# Side-chain replacements in a minibinder for bacterial RNA polymerase subunit omega

The target is the omega subunit of bacterial DNA-directed RNA polymerase.

Target sequence: MARVTVEDCLEHVDNRFELTLVAARRARQLASGAAPEVEPGRDKNTVIALREVAAGKVSRAILDEQMPPPLPNFPGAANREATGAEDAAGE

Starting binder: PSEEELERFWREMLEFPDTFREILAELGGVSPREFERFFRRQLRRAREEGISYAELGEDFLRFIEEKERRRR

The predicted pose of the binder on its target:
């Protein structure tokens, strides 16, 4: 696994602004429990996200998937707080 | 980038600044220190001056382009 370069990512996104936004959104998805599209190894979620963009596994389309932080709380969540275990799976 | 994309970008950056800091550091061109200074300045301006999220996003683009030019 070569380290990720900006040039590798820019083949799949239009500019660094878009790259930063897509990678950040993806890293957040991974932190929330999304399954990585590449082998995660020992990499942090941010590095995994960049590797996914460079591999063409992730694109700006994830911005349209509407992963809003204000998702309505699930009825089960109202009875108990969402624990850090789910959010911070990497305790 | 549209105004909606800029506003979404800024909102996410405000909520998860560490994630953006790490990504910019991995990509190079912007050190964590430079990002933190930029972020704190923009946060102060948004609080005190009422600058729109779209305007803050445009400032970020300019910040990134300036750093890329100097890194090249």
């Amino acid at each position: 696994m070569a380290r990720v370069t900006v040039e590798d990512c820019l083949e799949h996104v239009d500019n660094r602004f878009e790259l930063t936004l897509v990678a950040a959104r993806r890293a957040r998805q991974l932190a929330s429990g999304a399954a990585p599209e590449v082998e995660p190894g020992r990499d942090k979620n941010t590095v995994i996200a960049l590797r996914e963009v460079a591999a063409g596994k992730v694109s700006r389309a994830i911005l349209d998937e509407q992963m809003p932080p204000p998702l309505p709380n699930f009825p089960g969540a109202a009875n108990r707080e969402a624990t850090g275990a789910e959010d911070a799976a990497g305790e | 980038p549209s105004e909606e994309e800029l506003e979404r970008f800024w909102r996410e950056m405000l909520e998860f600044p560490d994630t953006f800091r790490e990504i910019l550091a991995e990509l190079g061109g912007v050190s964590p220190r430079e990002f933190e200074r930029f972020f704190r300045r923009q946060l102060r301006r948004a609080r005190e001056e009422g600058i729109s999220y779209a305007e803050l996003g445009e400032d970020f683009l300019r910040f990134i382009e300036e750093k890329e030019r100097r890194r090249r």

None of these binders was made or tested, and all structures and binding effects are computed predictions.

## 1. Glu12 to Leu and Leu56 to Ile

The first mutant, Glu12 to Leu with Leu56 to Ile, was predicted to be neutral, so the starting binder remained the parent sequence. In binder helix 1, Leu12 traded a salt bridge to target Arg25 for nonpolar contact with Ala24 and Arg25, perhaps an even exchange. Neither residue at binder position 56 touched the target consistently.

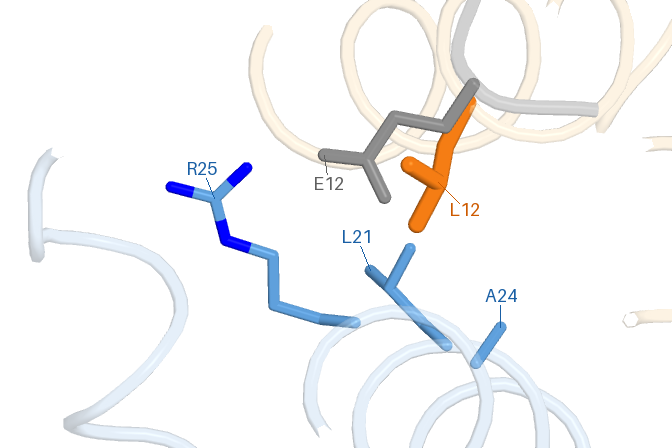
Glu12 to Leu near target Leu21, Ala24 and Arg25, with the old side chain gray, the new one orange and target residues blue. These views use one predicted model apiece and draw its polar contacts as dashes; only those that persist from model to model count as bonds in the text.

## 2. Glu12 to Trp and Phe20 to Asn

Combining Glu12 to Trp with Phe20 to Asn was strongly disfavored by the calculation, and the pair was dropped. No reliable binding position emerged. The mutant gave up both the salt bridge to target Arg25 and a helix 2 ring lying against target Thr20 and Ala24, so either replacement could have been responsible.

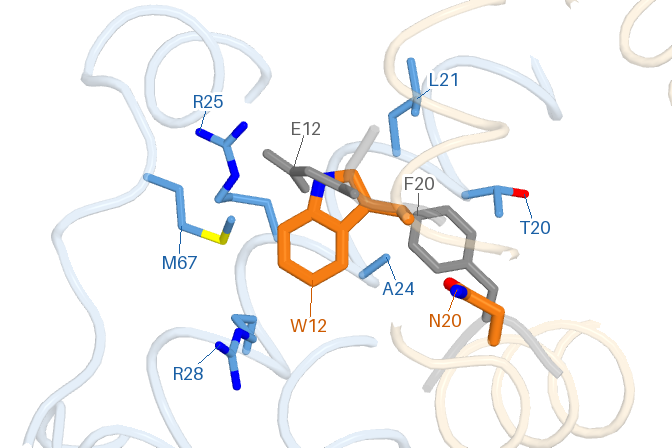
Glu12 to Trp and Phe20 to Asn, with target Thr20, Ala24 and Arg25.

## 3. Leu27 to Lys and Glu68 to Tyr

Leu27 to Lys with Glu68 to Tyr was predicted to be damaging and was discarded. Its placement was uncertain. Binder Leu27 had nestled among target Val6, Leu19 and Leu50, probably a poor setting for a charge, while tyrosine could not reproduce the salt bridge from Glu68 to target Arg16.

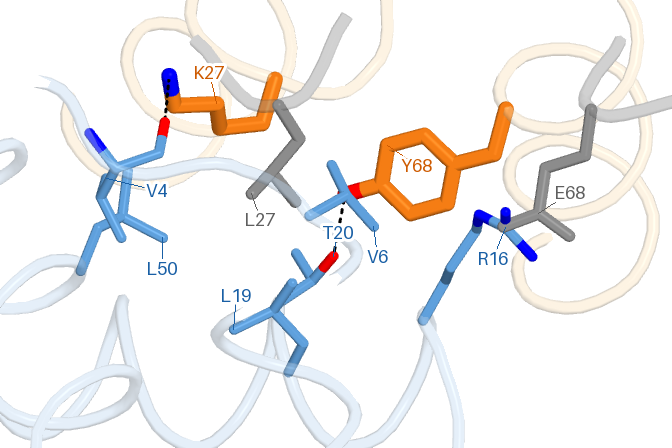
Leu27 to Lys and Glu68 to Tyr, with target Val6, Arg16, Leu19 and Leu50.

## 4. Phe9 to Met

Phe9 to Met was predicted to be tolerated, without displacing the parent sequence. The helix 1 ring had touched target Phe17, Thr20 and Leu21. Methionine kept Phe17 and Leu21, suggesting that a flexible hydrophobic chain covered enough of this patch.

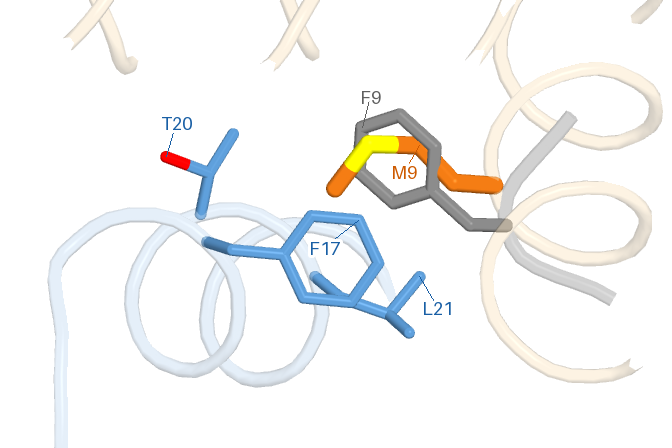
Phe9 to Met beside target Phe17, Thr20 and Leu21.

## 5. Leu27 to Ile

Changing Leu27 to Ile was predicted to be harmless, and leucine stayed. Isoleucine still met target Val6 and Leu50 but no longer reached Leu19. Hydrophobic character may have mattered more here than exact shape.

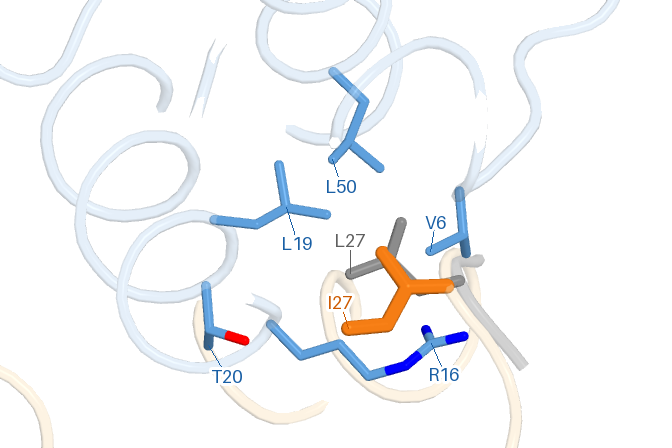
Leu27 to Ile among target Val6, Leu19 and Leu50.

## 6. Glu12 to Arg and Phe60 to His

The calculation disfavored Glu12 to Arg together with Phe60 to His, and neither was kept. The complex could not be modelled with confidence. Arg12 may have repelled target Arg25, the former salt-bridge partner. Binder Phe60 had only grazed target Thr20, but a polar replacement might also have unsettled the binder's own core.

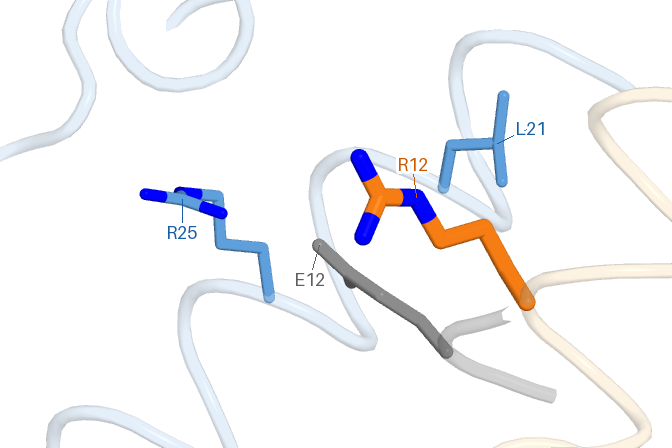
Glu12 to Arg near target Leu21 and Arg25.

## 7. Gly28 to Phe

Gly28 to Phe was predicted to be beneficial, and this mutant became the parent sequence. The helix 2 glycine had made no lasting contact, whereas the new ring reached target Val6 and Arg16, and the binder shifted on the target. The gain plausibly came from extending the hydrophobic surface beside binder Leu27.

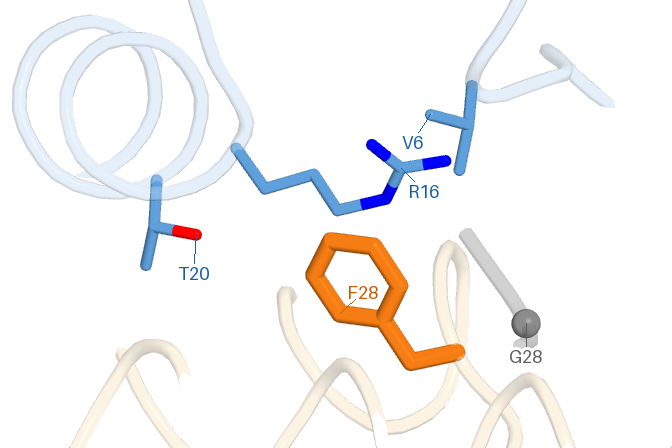
Gly28 to Phe with target Val6, Arg16 and Thr20.

## 8. Leu61 to Ala

For Leu61 to Ala the predicted effect was neutral, so the parent sequence stood. Shortening this helix 4 side chain removed its contacts with target Arg16 and Phe17. Binder Arg8 meanwhile picked up target Leu21, which may have compensated.

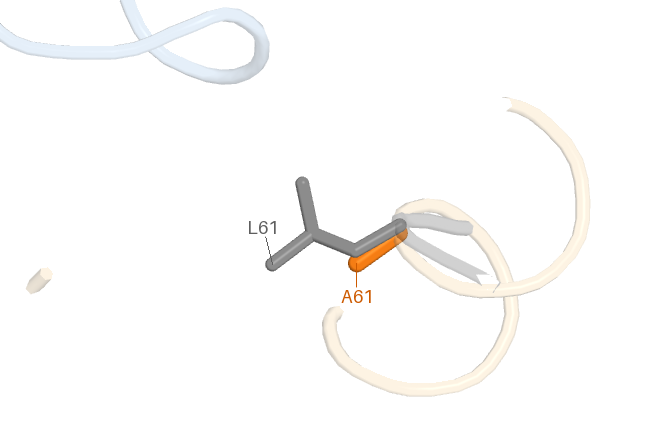
Leu61 to Ala, with the old binder overlaid on the new pose and no target residue near enough to draw.

## 9. Leu27 to Arg and Phe60 to Met

Leu27 to Arg plus Phe60 to Met was predicted to be highly deleterious and was rejected. Arg27 left target Val6, Leu19 and Leu50 to lie against Val4 and hydrogen-bond to its backbone. Met60 lost the ring's contacts with target Phe17 and Thr20, and the binder moved. A hydrogen bond apparently could not repay the lost hydrophobic burial, though the two replacements' shares were unresolved.

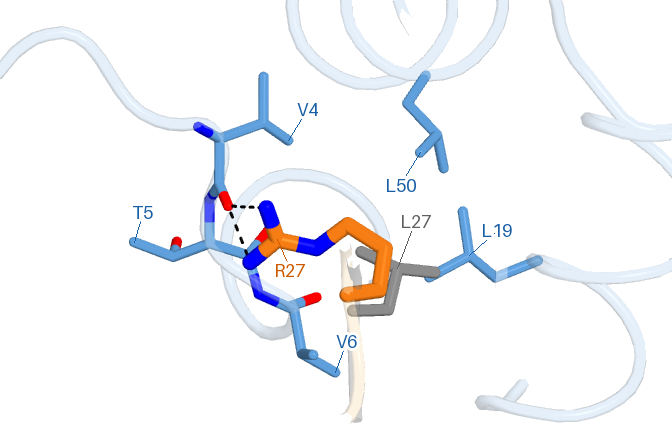
Leu27 to Arg with target Val4, Val6, Leu19 and Leu50.

## 10. Phe9 to Gln and Glu68 to Ser

The mutant carrying Phe9 to Gln and Glu68 to Ser was predicted to be tolerated but was not adopted. Gln9 still touched target Phe17 and Leu21, although binder positions 9 and 20 both lost target Thr20. Ser68 merely brushed target Arg16, suggesting that the salt bridge there was dispensable.

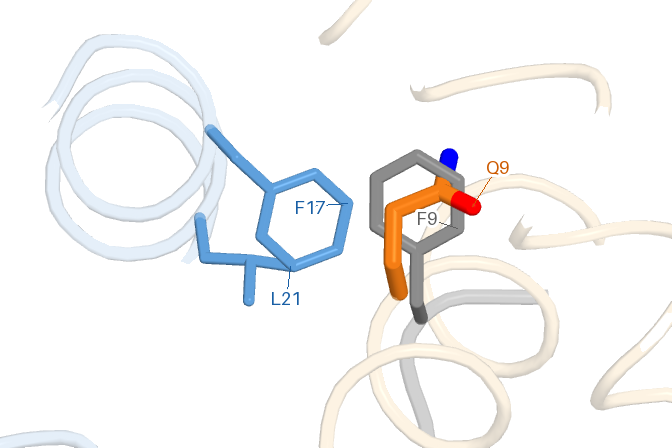
Phe9 to Gln near target Phe17 and Leu21, with the old binder overlaid on the new pose.

## 11. Phe16 to His and Tyr53 to Pro

Phe16 to His with Tyr53 to Pro was predicted to be harmless, leaving the parent sequence unchanged. In the binder's loop, histidine rested against target Arg28 as phenylalanine had, and added a hydrogen bond to it. Binder position 53 had no persistent target contact before or after.

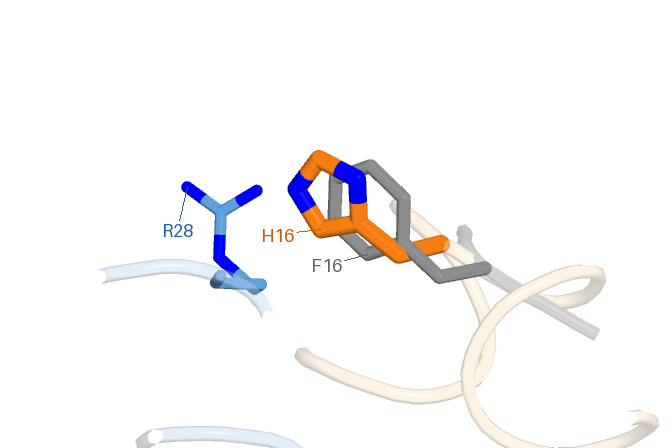
Phe16 to His beside target Arg28.

## 12. Leu6 to Phe and Phe9 to Tyr

Together, Leu6 to Phe and Phe9 to Tyr were predicted to be advantageous, and both entered the parent sequence. Phe6 touched target Phe17, as leucine had. Tyr9 held target Phe17 and Leu21, while it and binder Ile23 lost Thr20. Closer aromatic packing around Phe17 was possible, but the contacts alone did not explain the gain or assign it to either replacement.

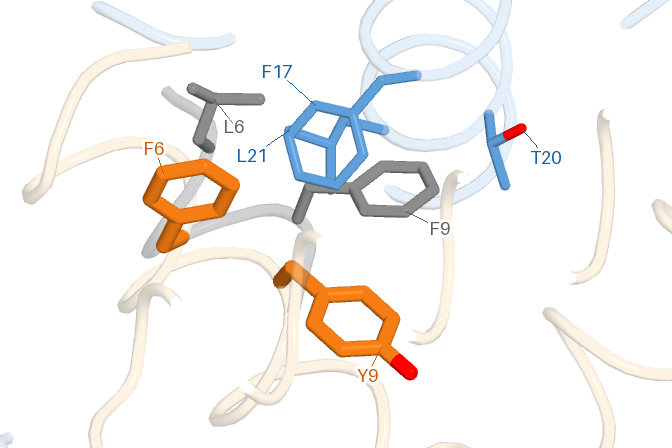
Leu6 to Phe and Phe9 to Tyr, with target Phe17, Thr20 and Leu21.

## 13. Glu12 to Pro and Phe16 to His

Pairing Glu12 to Pro with Phe16 to His was predicted to be very harmful, and the mutant was set aside. His16 again hydrogen-bonded to target Arg28, but the salt bridge to Arg25 vanished and the binder shifted. Binder Tyr53 gained target Phe17 as Pro1 lost it, and binder Glu5 parted from target Glu18 and Arg60.

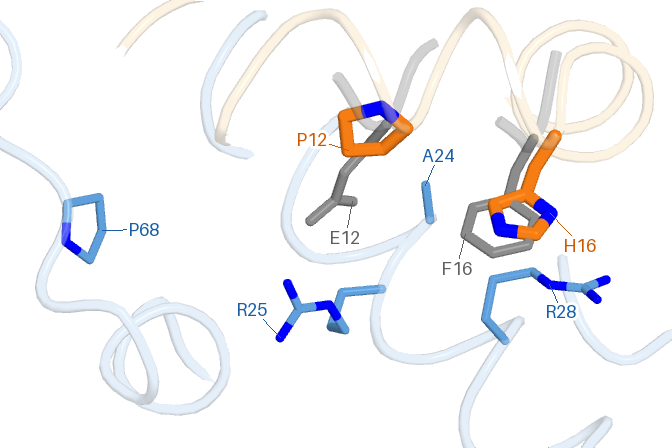
Glu12 to Pro and Phe16 to His, with target Ala24, Arg25 and Arg28.

## 14. Phe16 to His

Alone, Phe16 to His was predicted to be neutral and was not retained. Its hydrogen bond to target Arg28 brought no evident advantage. This pointed to Pro12 as the preceding mutant's problem. Since leucine had been tolerated there, proline's distortion of helix 1 was a likelier cause than the missing salt bridge.

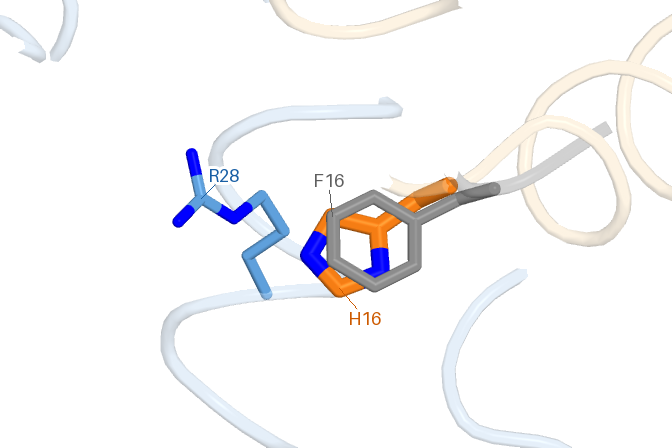
Phe16 to His next to target Arg28.

## 15. Glu5 to Met and Arg8 to Leu

The calculation favored Glu5 to Met combined with Arg8 to Leu, making this the new parent sequence. In helix 1, Glu5 had bridged to target Arg60 but sat near the like-charged Glu18. Met5 instead lay against target Glu18, Leu21 and Leu63. Leu8 kept contact with Leu63, giving up arginine's hydrogen bond to that backbone and its proximity to target Arg25. Less repulsion and more hydrophobic contact probably outweighed the lost polar bonds and binder Phe20's lost contact with target Thr20, though neither replacement was tried alone.

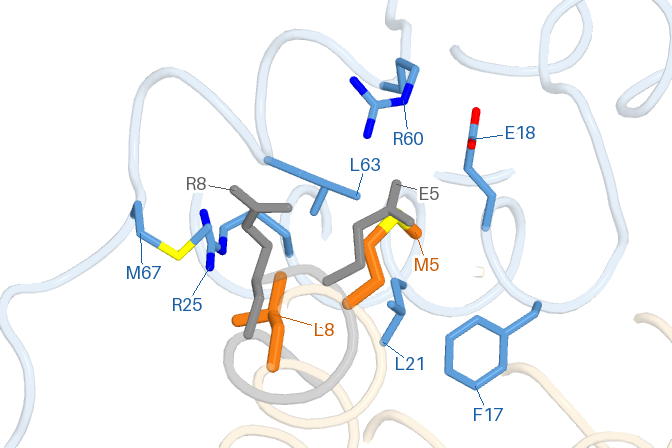
Glu5 to Met and Arg8 to Leu, with target Glu18, Leu21, Arg25, Arg60 and Leu63.

## 16. Tyr9 to Met

Tyr9 to Met was predicted to be deleterious, so tyrosine stayed. Methionine kept target Phe17 and Leu21 and added Thr20. Binder Leu8 gained target Leu21, binder Arg11 gained target Pro70, and binder Phe20 swapped Leu21 for Thr20. These contacts did not explain the decline. Methionine had been tolerated in place of Phe9, so the difference may have reflected tyrosine itself or its changed neighbors.

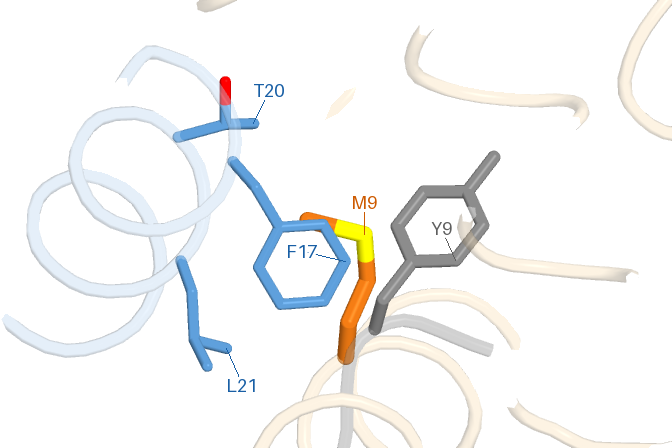
Tyr9 to Met beside target Phe17, Thr20 and Leu21.

## 17. Trp10 to Phe and Glu26 to Arg

Trp10 to Phe with Glu26 to Arg was predicted to be severely damaging and was not carried forward. Binder position 10 stayed clear of the target, and Arg26 in helix 2 kept target Leu50 while adding Val47. Binder Tyr9 gained target Thr20, but binder Leu8, Phe60 and Ile64 lost target Leu63, Thr20 and Arg16, respectively. Either a smaller ring within the binder or the charge reversal could have caused this wider loosening.

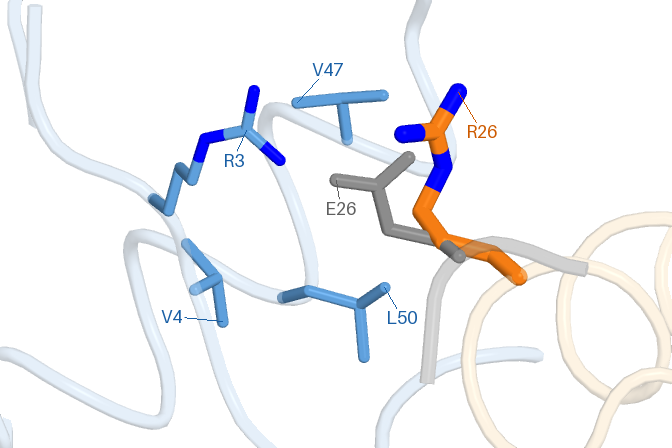
Glu26 to Arg near target Arg3, Val4, Val47 and Leu50.

## What this target wants from a binder

The best design was mutant 15, carrying Glu5 to Met, Leu6 to Phe, Arg8 to Leu, Phe9 to Tyr and Gly28 to Phe. It was predicted to be far better than the start, with a confidently modelled interface.

Final binder: PSEEMFELYWREMLEFPDTFREILAELFGVSPREFERFFRRQLRRAREEGISYAELGEDFLRFIEEKERRRR

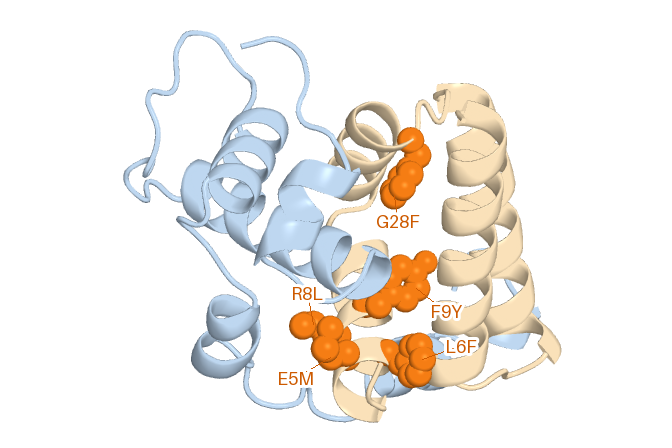
The final complex, with the target pale blue, the binder pale orange and side chains that differ from the start as orange spheres.

The predictions favored nonpolar coverage of two target patches. At Phe17, Leu21 and Leu63, they preferred the aromatic pair Phe6 and Tyr9 and the uncharged pair Met5 and Leu8, with binder Phe60 also touching Phe17. At target Val6, Leu19 and Leu50, they favored leucine or isoleucine at binder position 27 and phenylalanine at 28. Binder Phe20 and Ile23 covered target Ala24 in between, although their individual importance was not established.

Polar contacts looked more negotiable. Binder position 12 accepted glutamate or leucine, 16 accepted phenylalanine or histidine, and 68 could lose its salt bridge. The predictions argued most directly against proline at 12 and against swapping Tyr9 for methionine. From paired replacements only, they also cautioned against positive charge at 12, 26 or 27, tryptophan at 12, and giving up Trp10, Phe20 or Phe60.